# Side-chain replacements in a minibinder against a plasmid maintenance system killer protein

A tyrosine stands in one helix of the target site, with an arginine, a glutamate and a leucine all within a turn of it, so that aromatic, charged and aliphatic surfaces lie side by side. The target is a bacterial plasmid maintenance system killer protein, and the binder is a 67-residue minibinder. All structures and binding outcomes described here come from evaluating computed models of the interface, and none is measured.

Target sequence: MIQSFADKRTQELYSKGESKKLPSDVASRAARKLEYVNLATQLEDLKVPPGNRLHPLSGKRQGQHAISINDQWRICFRFEDGDAYDVEICDYH

Starting binder sequence: NMSPAMRRSRKRRFRVRLPKNEAELRRLERIEREEGASMPGGERAKLAHARRLYQRIVAYYRAIIAQ

A model of the two together, with the target as the first chain:
Amino acid sequence: MIQSFADKRTQELYSKGESKKLPSDVASRAARKLEYVNLATQLEDLKVPPGNRLHPLSGKRQGQHAISINDQWRICFRFEDGDAYDVEICDYH
Amino acid sequence: NMSPAMRRSRKRRFRVRLPKNEAELRRLERIEREEGASMPGGERAKLAHARRLYQRIVAYYRAIIAQ
Repeated sequence: MIQSFADKRTQELYSKGESKKLPSDVASRAARKLEYVNLATQLEDLKVPPGNRLHPLSGKRQGQHAISINDQWRICFRFEDGDAYDVEICDYH
Repeated sequence: NMSPAMRRSRKRRFRVRLPKNEAELRRLERIEREEGASMPGGERAKLAHARRLYQRIVAYYRAIIAQ
């Protein structure tokens, strides 16, 4: 279950299901994937569907994982014991 | 804290999304039924995991829609 967000934009998108700060297709897709992050009970759940491209992050984000929204956007998070923390919609650049 | 309006909006979005999730669940159930016994054990386990996950997603969507 999602326990925290790293920024206000991600929190507002999750709460409202839409955001003016993102392209509308990105916001719609992200909102759907955020529900999957909330429903995950183990990290392996987020390997489904395969298009999520679940992977660990490194460097400044070591200890985090990401799932893809599209080629330019991803959802980053830390996952511990069925809970997600510091959930953030990130631009790849 | 989700407002009543935000809860109604979420309910509508879940109604739109539910049919695609139900279709995916039916597809996974069909593959498991028709091909599961002939799959390698690792493939069969991944299929069962995906089916259980979509069962949970569909049940959650239905519960929110029904509130």

In the starting model, the binder's first helix meets target K16, R32, E35 and Y36, while its second lies across target Y36 and L39 and the neighbouring E44, D45 and V48. Each mutant makes one replacement in the running best, the most favourably ranked binder up to that point, and is compared with it.

## 1. Y61I

Variant Y61I has a far lower predicted affinity for the target than the starting design. Binder Y61, in the second helix, only grazes target Y36, yet the isoleucine mutant cannot be placed reliably on the target. So marginal a contact does not explain the loss, although the ring may help to support the binder's own structure. Tyrosine stays.

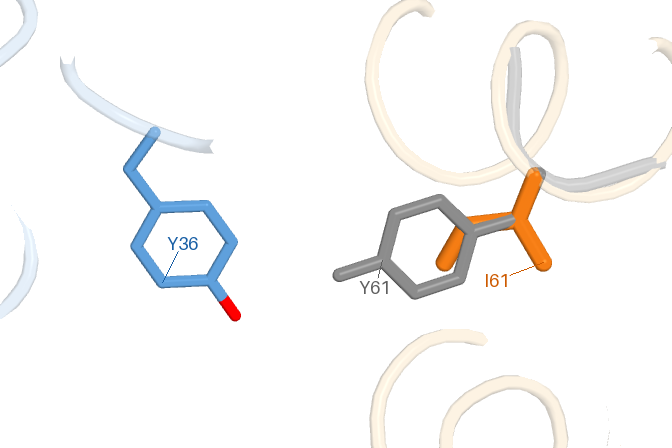
Y61I laid onto the earlier design's pose near target Y36, with the old side chain in gray, the new one in orange and the target residue in blue. The close-ups each come from a single predicted structure, whose polar contacts are dashed; a bond that most other predictions lack is treated as absent in the text.

## 2. N21E

The modelled grip of the N21E variant tightens greatly. Asparagine at this first-helix position hydrogen-bonds to target Y36; glutamate keeps that bond and also rests against the tyrosine. Elsewhere, binder R17 gains contact with target A31, and binder M6 leaves target K16. The longer side chain probably fits Y36 better, and its negative charge may suit the nearby target R32. N21E is carried forward.

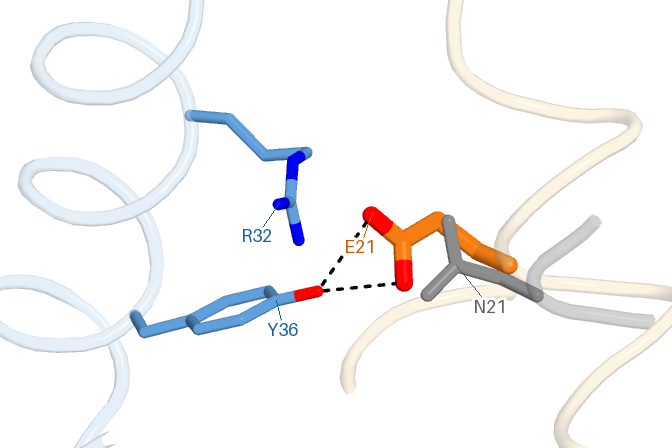
N21E with target R32 and Y36.

## 3. L53M

The L53M variant is expected to bind on par with the running best. Methionine lies against target D45 and V48 from the second helix, just as leucine does, although binder R17 loses touch with target A31. Either nonpolar side chain seems able to cover this patch, and leucine is retained.

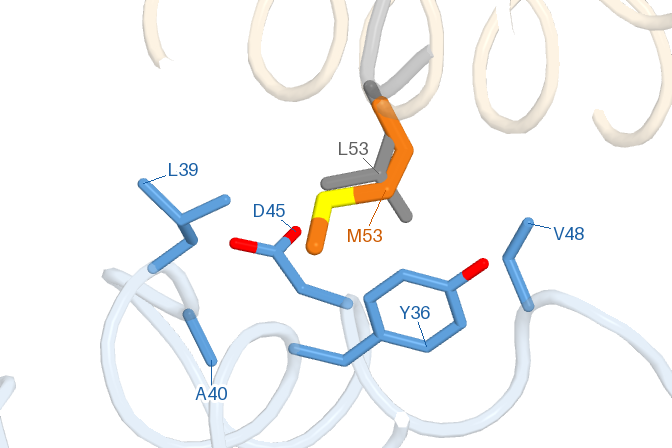
L53M with target Y36, L39, A40, D45 and V48.

## 4. L53N

The L53N variant's predicted grip is looser than before. Asparagine forms a hydrogen bond to the backbone of target D45 but gives up leucine's close fit against D45 and V48. Read alongside the methionine mutant, this suggests that nonpolar bulk is worth more here than an added polar bond. Leucine again stays.

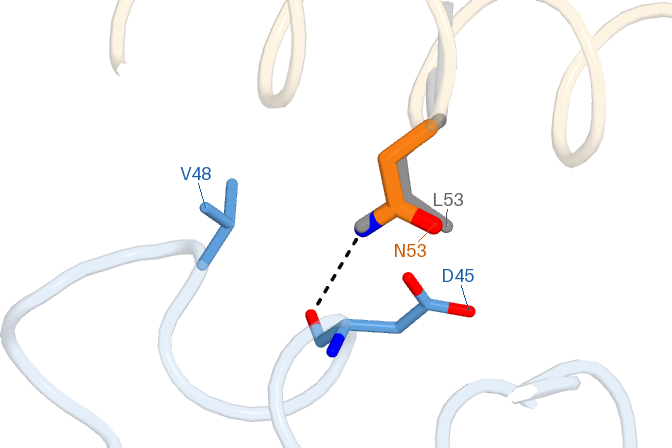
L53N with target D45 and V48.

## 5. M2F

For variant M2F, computed affinity is similar to that of the running best. Binder M2, in the loop ahead of the first helix, just brushes target S15, whereas phenylalanine settles against both Y14 and S15. Binder M6 regains contact with target K16, but binder R13 loses its hydrogen bond to the K16 backbone. These changes may offset each other, and the replacement is not kept.

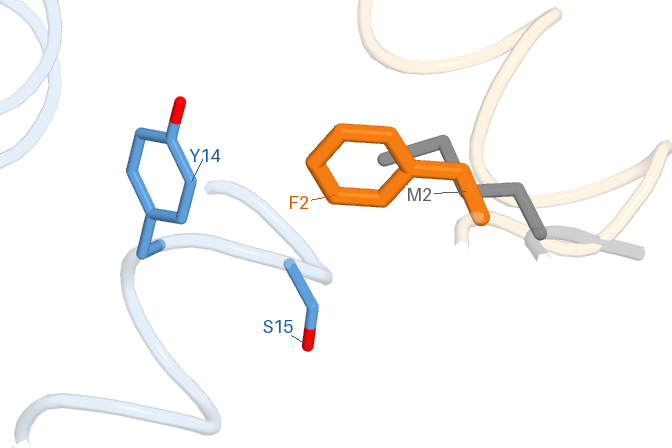
M2F with target Y14 and S15.

## 6. R10K

With R10K, the predicted grip on the target tightens. Lysine preserves the salt bridge that arginine makes from the first helix to target E35 and adds a hydrogen bond to target Y14. Binder M6 now also touches Y14, and binder S9 bonds to the backbone of target K16 in place of binder R13. Binder R17, meanwhile, loses target A31 and sits near the like charge of target R32.

Lysine's compact charged tip plausibly fits between E35 and Y14 better than arginine's broad one, though the surrounding adjustments may contribute. R10K joins N21E in the running best.

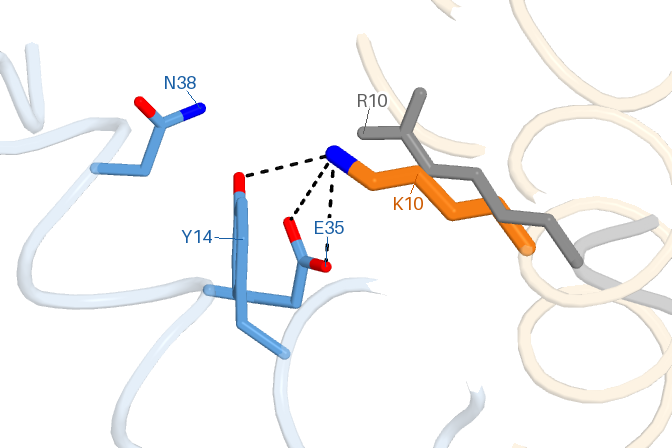
R10K with target Y14, E35 and N38.

## 7. K20D

The K20D variant is predicted to bind about as well as the running best. Neither lysine nor aspartate makes a lasting contact with the target from this first-helix position, which probably explains why reversing the charge matters so little. Lysine remains.

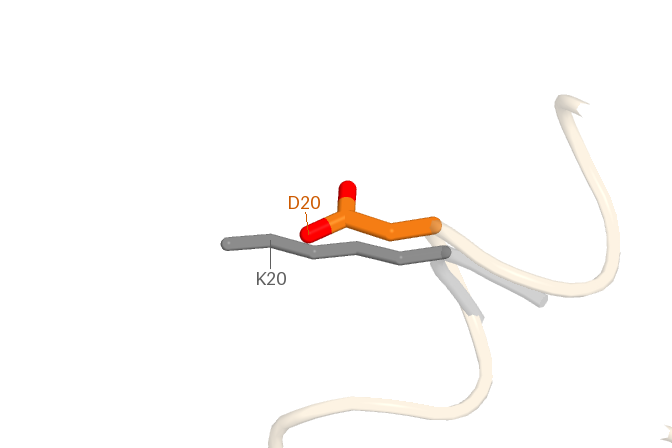
K20D, with no target residue close enough to be drawn.

## 8. M6F

The M6F variant's modelled hold on the target is looser than before. Phenylalanine, early in the first helix, touches target Y14 and S15 as methionine does. Binder R13 gains a hydrogen bond to the S15 backbone, and the charges of binder R17 and target R32 are no longer close. These contacts do not account for the decline; a rigid ring may simply fit less comfortably than a flexible chain. Methionine is kept.

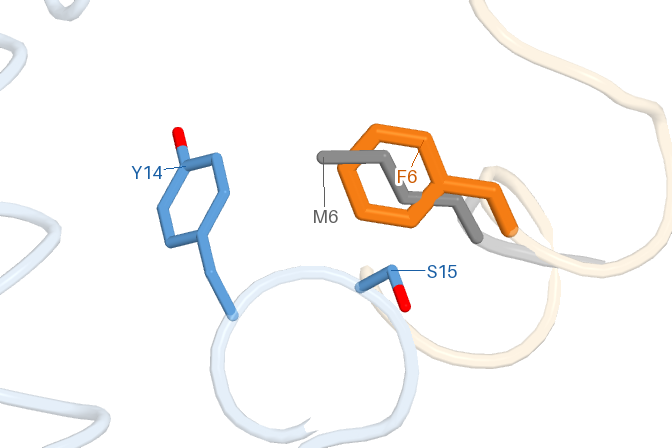
M6F with target Y14 and S15.

## 9. R17W

Variant R17W has a higher predicted affinity than the running best. Arginine at this first-helix position leans on target R32, bringing positive charges together. Tryptophan keeps the contact without the charge and extends it to target A31. In addition, binder E21 forms a salt bridge with R32, and binder R13 hydrogen-bonds to the backbone of target Y14 and S15.

A broad, neutral ring is well suited to lying along an arginine side chain, so the gain likely combines better packing with more favourable electrostatics around R32. R17W is carried forward with N21E and R10K.

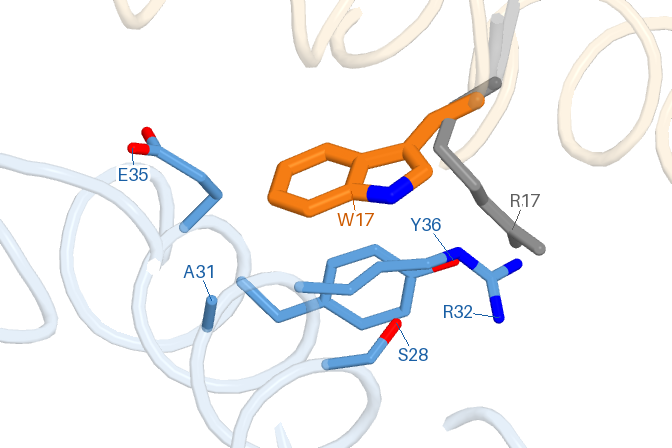
R17W with target S28, A31, R32, E35 and Y36.

## 10. Y60R

The computed grip of the Y60R variant neither tightens nor loosens. Arginine rests against target L39 from the second helix, as tyrosine does, while binder S9 loses its packing against target K16. The hydrocarbon portion of arginine can apparently stand in for the ring. Tyrosine is retained.

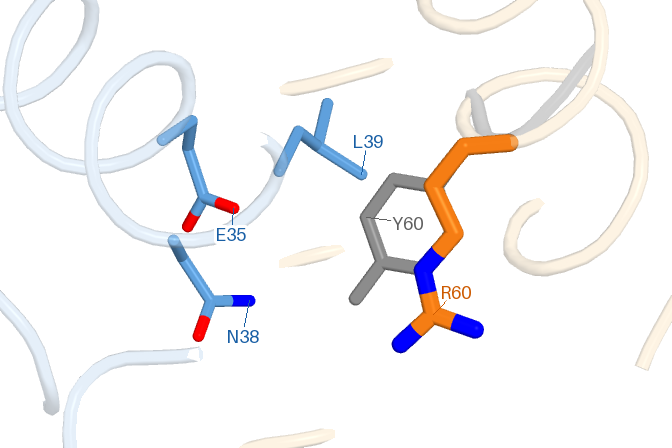
Y60R with target E35, N38 and L39.

## 11. M6L

The M6L variant is expected to match the running best in binding. Leucine keeps methionine's contact with target S15 but not with Y14. Binder H49 gains contact with target E44, while binder S9 no longer nestles against target K16 and binder R13 loses a salt bridge to target E35. Since phenylalanine touches Y14 and fares worse, an aliphatic shape may matter more here than reaching that residue. Methionine stays.

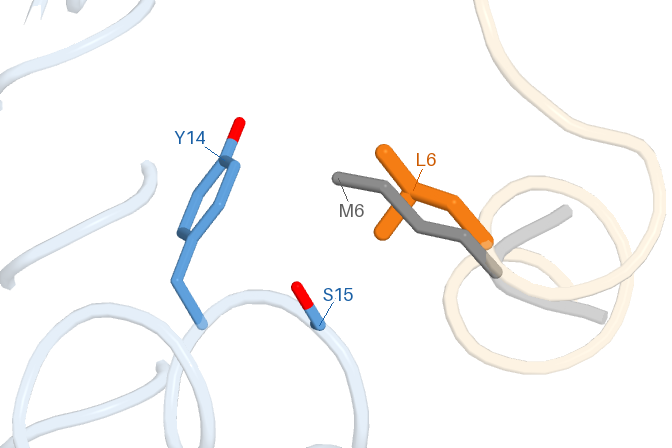
M6L with target Y14 and S15.

## 12. R56E

The R56E variant's predicted grip is no tighter or looser than before. Binder R56, in the second helix, hydrogen-bonds to the backbone of target L39 and forms a salt bridge with target D45, whereas glutamate finds no consistent partner. The contacts alone would suggest a loss, but polar pairs can yield little net benefit when water competes for them. The replacement is not adopted.

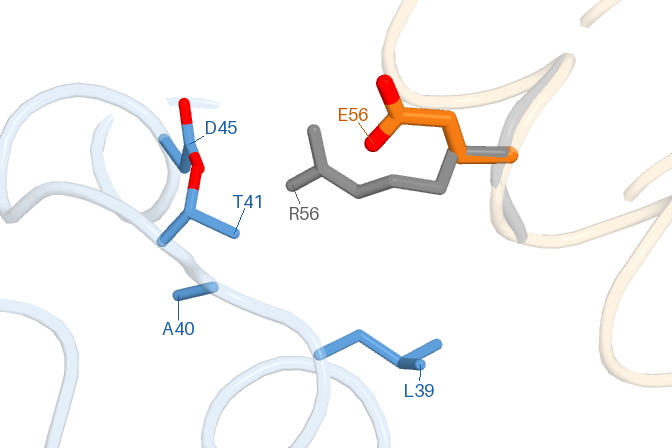
R56E with target L39, A40, T41 and D45.

## 13. A5E

Variant A5E is similar to the running best in computed affinity. Neither alanine nor glutamate engages the target persistently from this position near the start of the first helix, so the added charge probably faces solvent. Alanine remains.

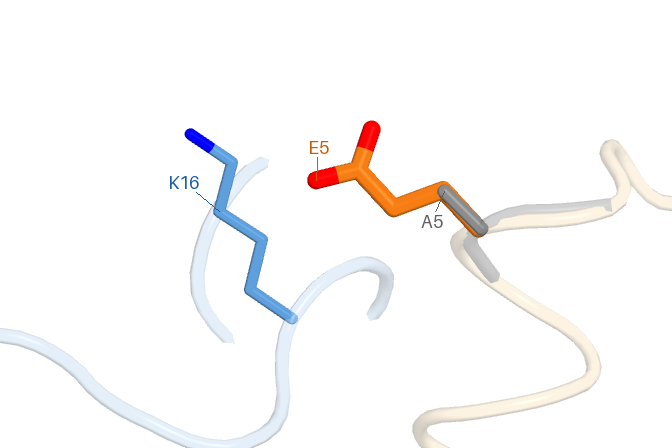
A5E with target K16.

## 14. R56N

With R56N, the modelled grip is essentially unchanged. Asparagine, like glutamate before it, gives up arginine's bonds to target D45 and the L39 backbone and makes no stable substitute. That an acidic and a neutral residue are both tolerated strengthens the inference that these bonds contribute little. The running best keeps arginine.

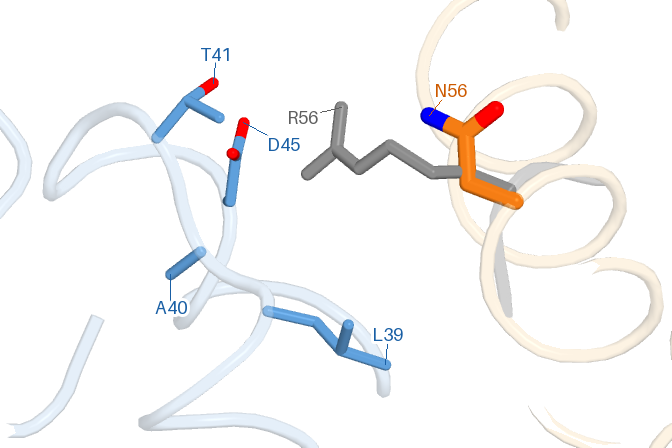
R56N with target L39, A40, T41 and D45.

## 15. Y60W

The Y60W variant is predicted to show binding on par with the running best. Tryptophan maintains tyrosine's contact with target L39 and adds a hydrogen bond to target E35, but binder R13 loses its salt bridge to that same glutamate. E35 may merely be exchanging partners, and tyrosine stays.

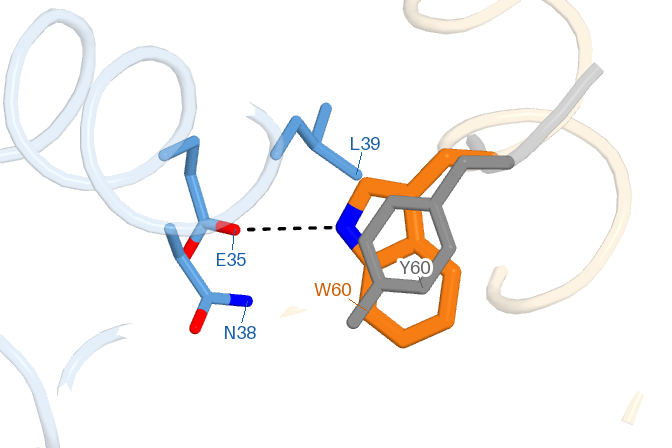
Y60W with target E35, N38 and L39.

## 16. S9A

The S9A variant's computed hold is about as firm as before. Alanine still touches target K16 from the first helix but lacks the hydroxyl that serine offers to the K16 backbone. Binder R13 shifts a hydrogen bond from the backbone of target S15 to that of K16, which may compensate. Serine is retained.

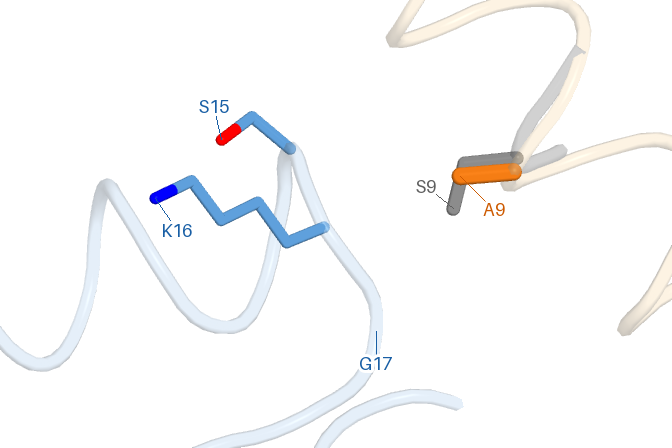
S9A with target S15, K16 and G17.

## 17. K20D in the W17 background

Variant K20D, now made in a binder carrying W17, again has a predicted affinity similar to the running best. This time lysine lies near the positive charge of target R32, and aspartate turns that encounter into a salt bridge, while binder H49 gains contact with target E44. The better pairing brings no clear benefit, perhaps because binder E21 already partners R32. Lysine stays.

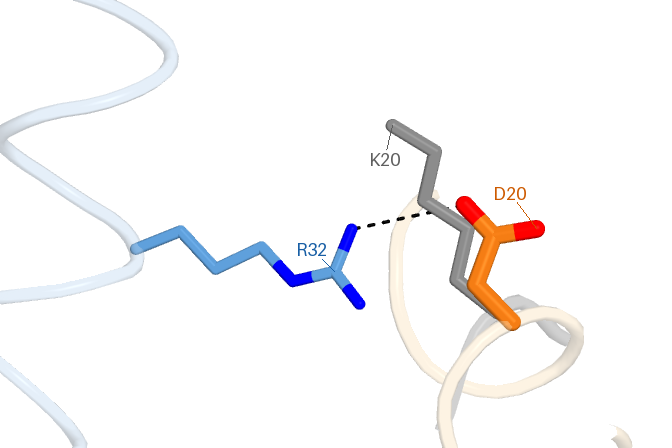
K20D with target R32.

## 18. E21K

The predicted grip of the E21K variant loosens. Lysine preserves both the hydrogen bond and the packing with target Y36, but it replaces the salt bridge to target R32 with a meeting of like charges. Binder S9 also loses its packing against target K16 and binder R13 its bond to the target S15 backbone, while binder H49 gains contact with target E44. With Y36 still engaged, the charge reversal beside R32 is the likeliest cause. Glutamate is kept.

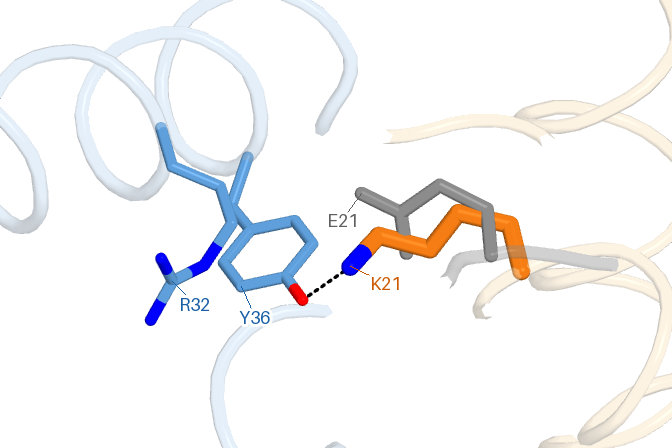
E21K with target R32 and Y36.

## The resulting design

The best design overall carries N21E, R10K and R17W. It ranks far above the starting binder in predicted binding, and its interface is modelled with confidence.

Final binder sequence: NMSPAMRRSKKRRFRVWLPKEEAELRRLERIEREEGASMPGGERAKLAHARRLYQRIVAYYRAIIAQ

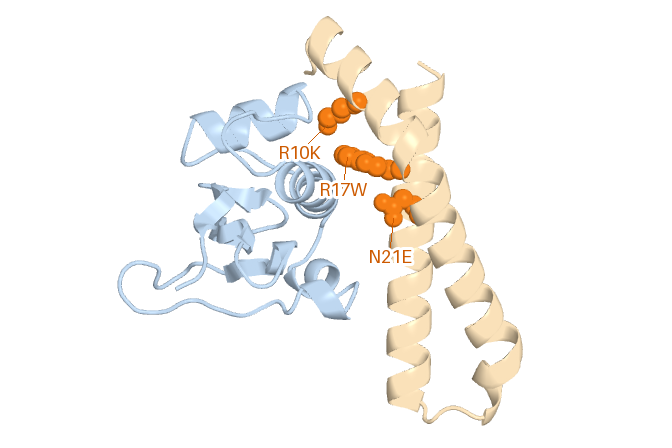
The whole final complex, with the target in pale blue, the binder in pale orange and the side chains that differ from the start as orange spheres.

## What this target wants from a binder

The predictions favour a first helix that complements the target surface formed by Y14, A31, R32, E35 and Y36. At binder position 21 they favour glutamate, which reaches Y36 and pairs with R32. Position 17 does better with tryptophan lying over A31 and R32, and position 10 with lysine linking E35 to Y14. Binder R13 and F14 also meet target E35, but neither is varied, so their importance is untested.

On the second helix, the predictions favour leucine or methionine at binder position 53, against target D45 and V48, and the retention of Y61 despite its slight direct contact. Binder H49, A50, Y54 and I57 complete this face and are likewise untested. Binder positions 2, 5, 9, 20, 56 and 60 accept the replacements tried, even where a hydrogen bond or salt bridge appears or disappears.

The binder residues to avoid, as modelled, are a positive side chain at 17 or 21 beside target R32, a short polar one such as asparagine at 53, isoleucine at 61, and phenylalanine at 6, where methionine or leucine serves better.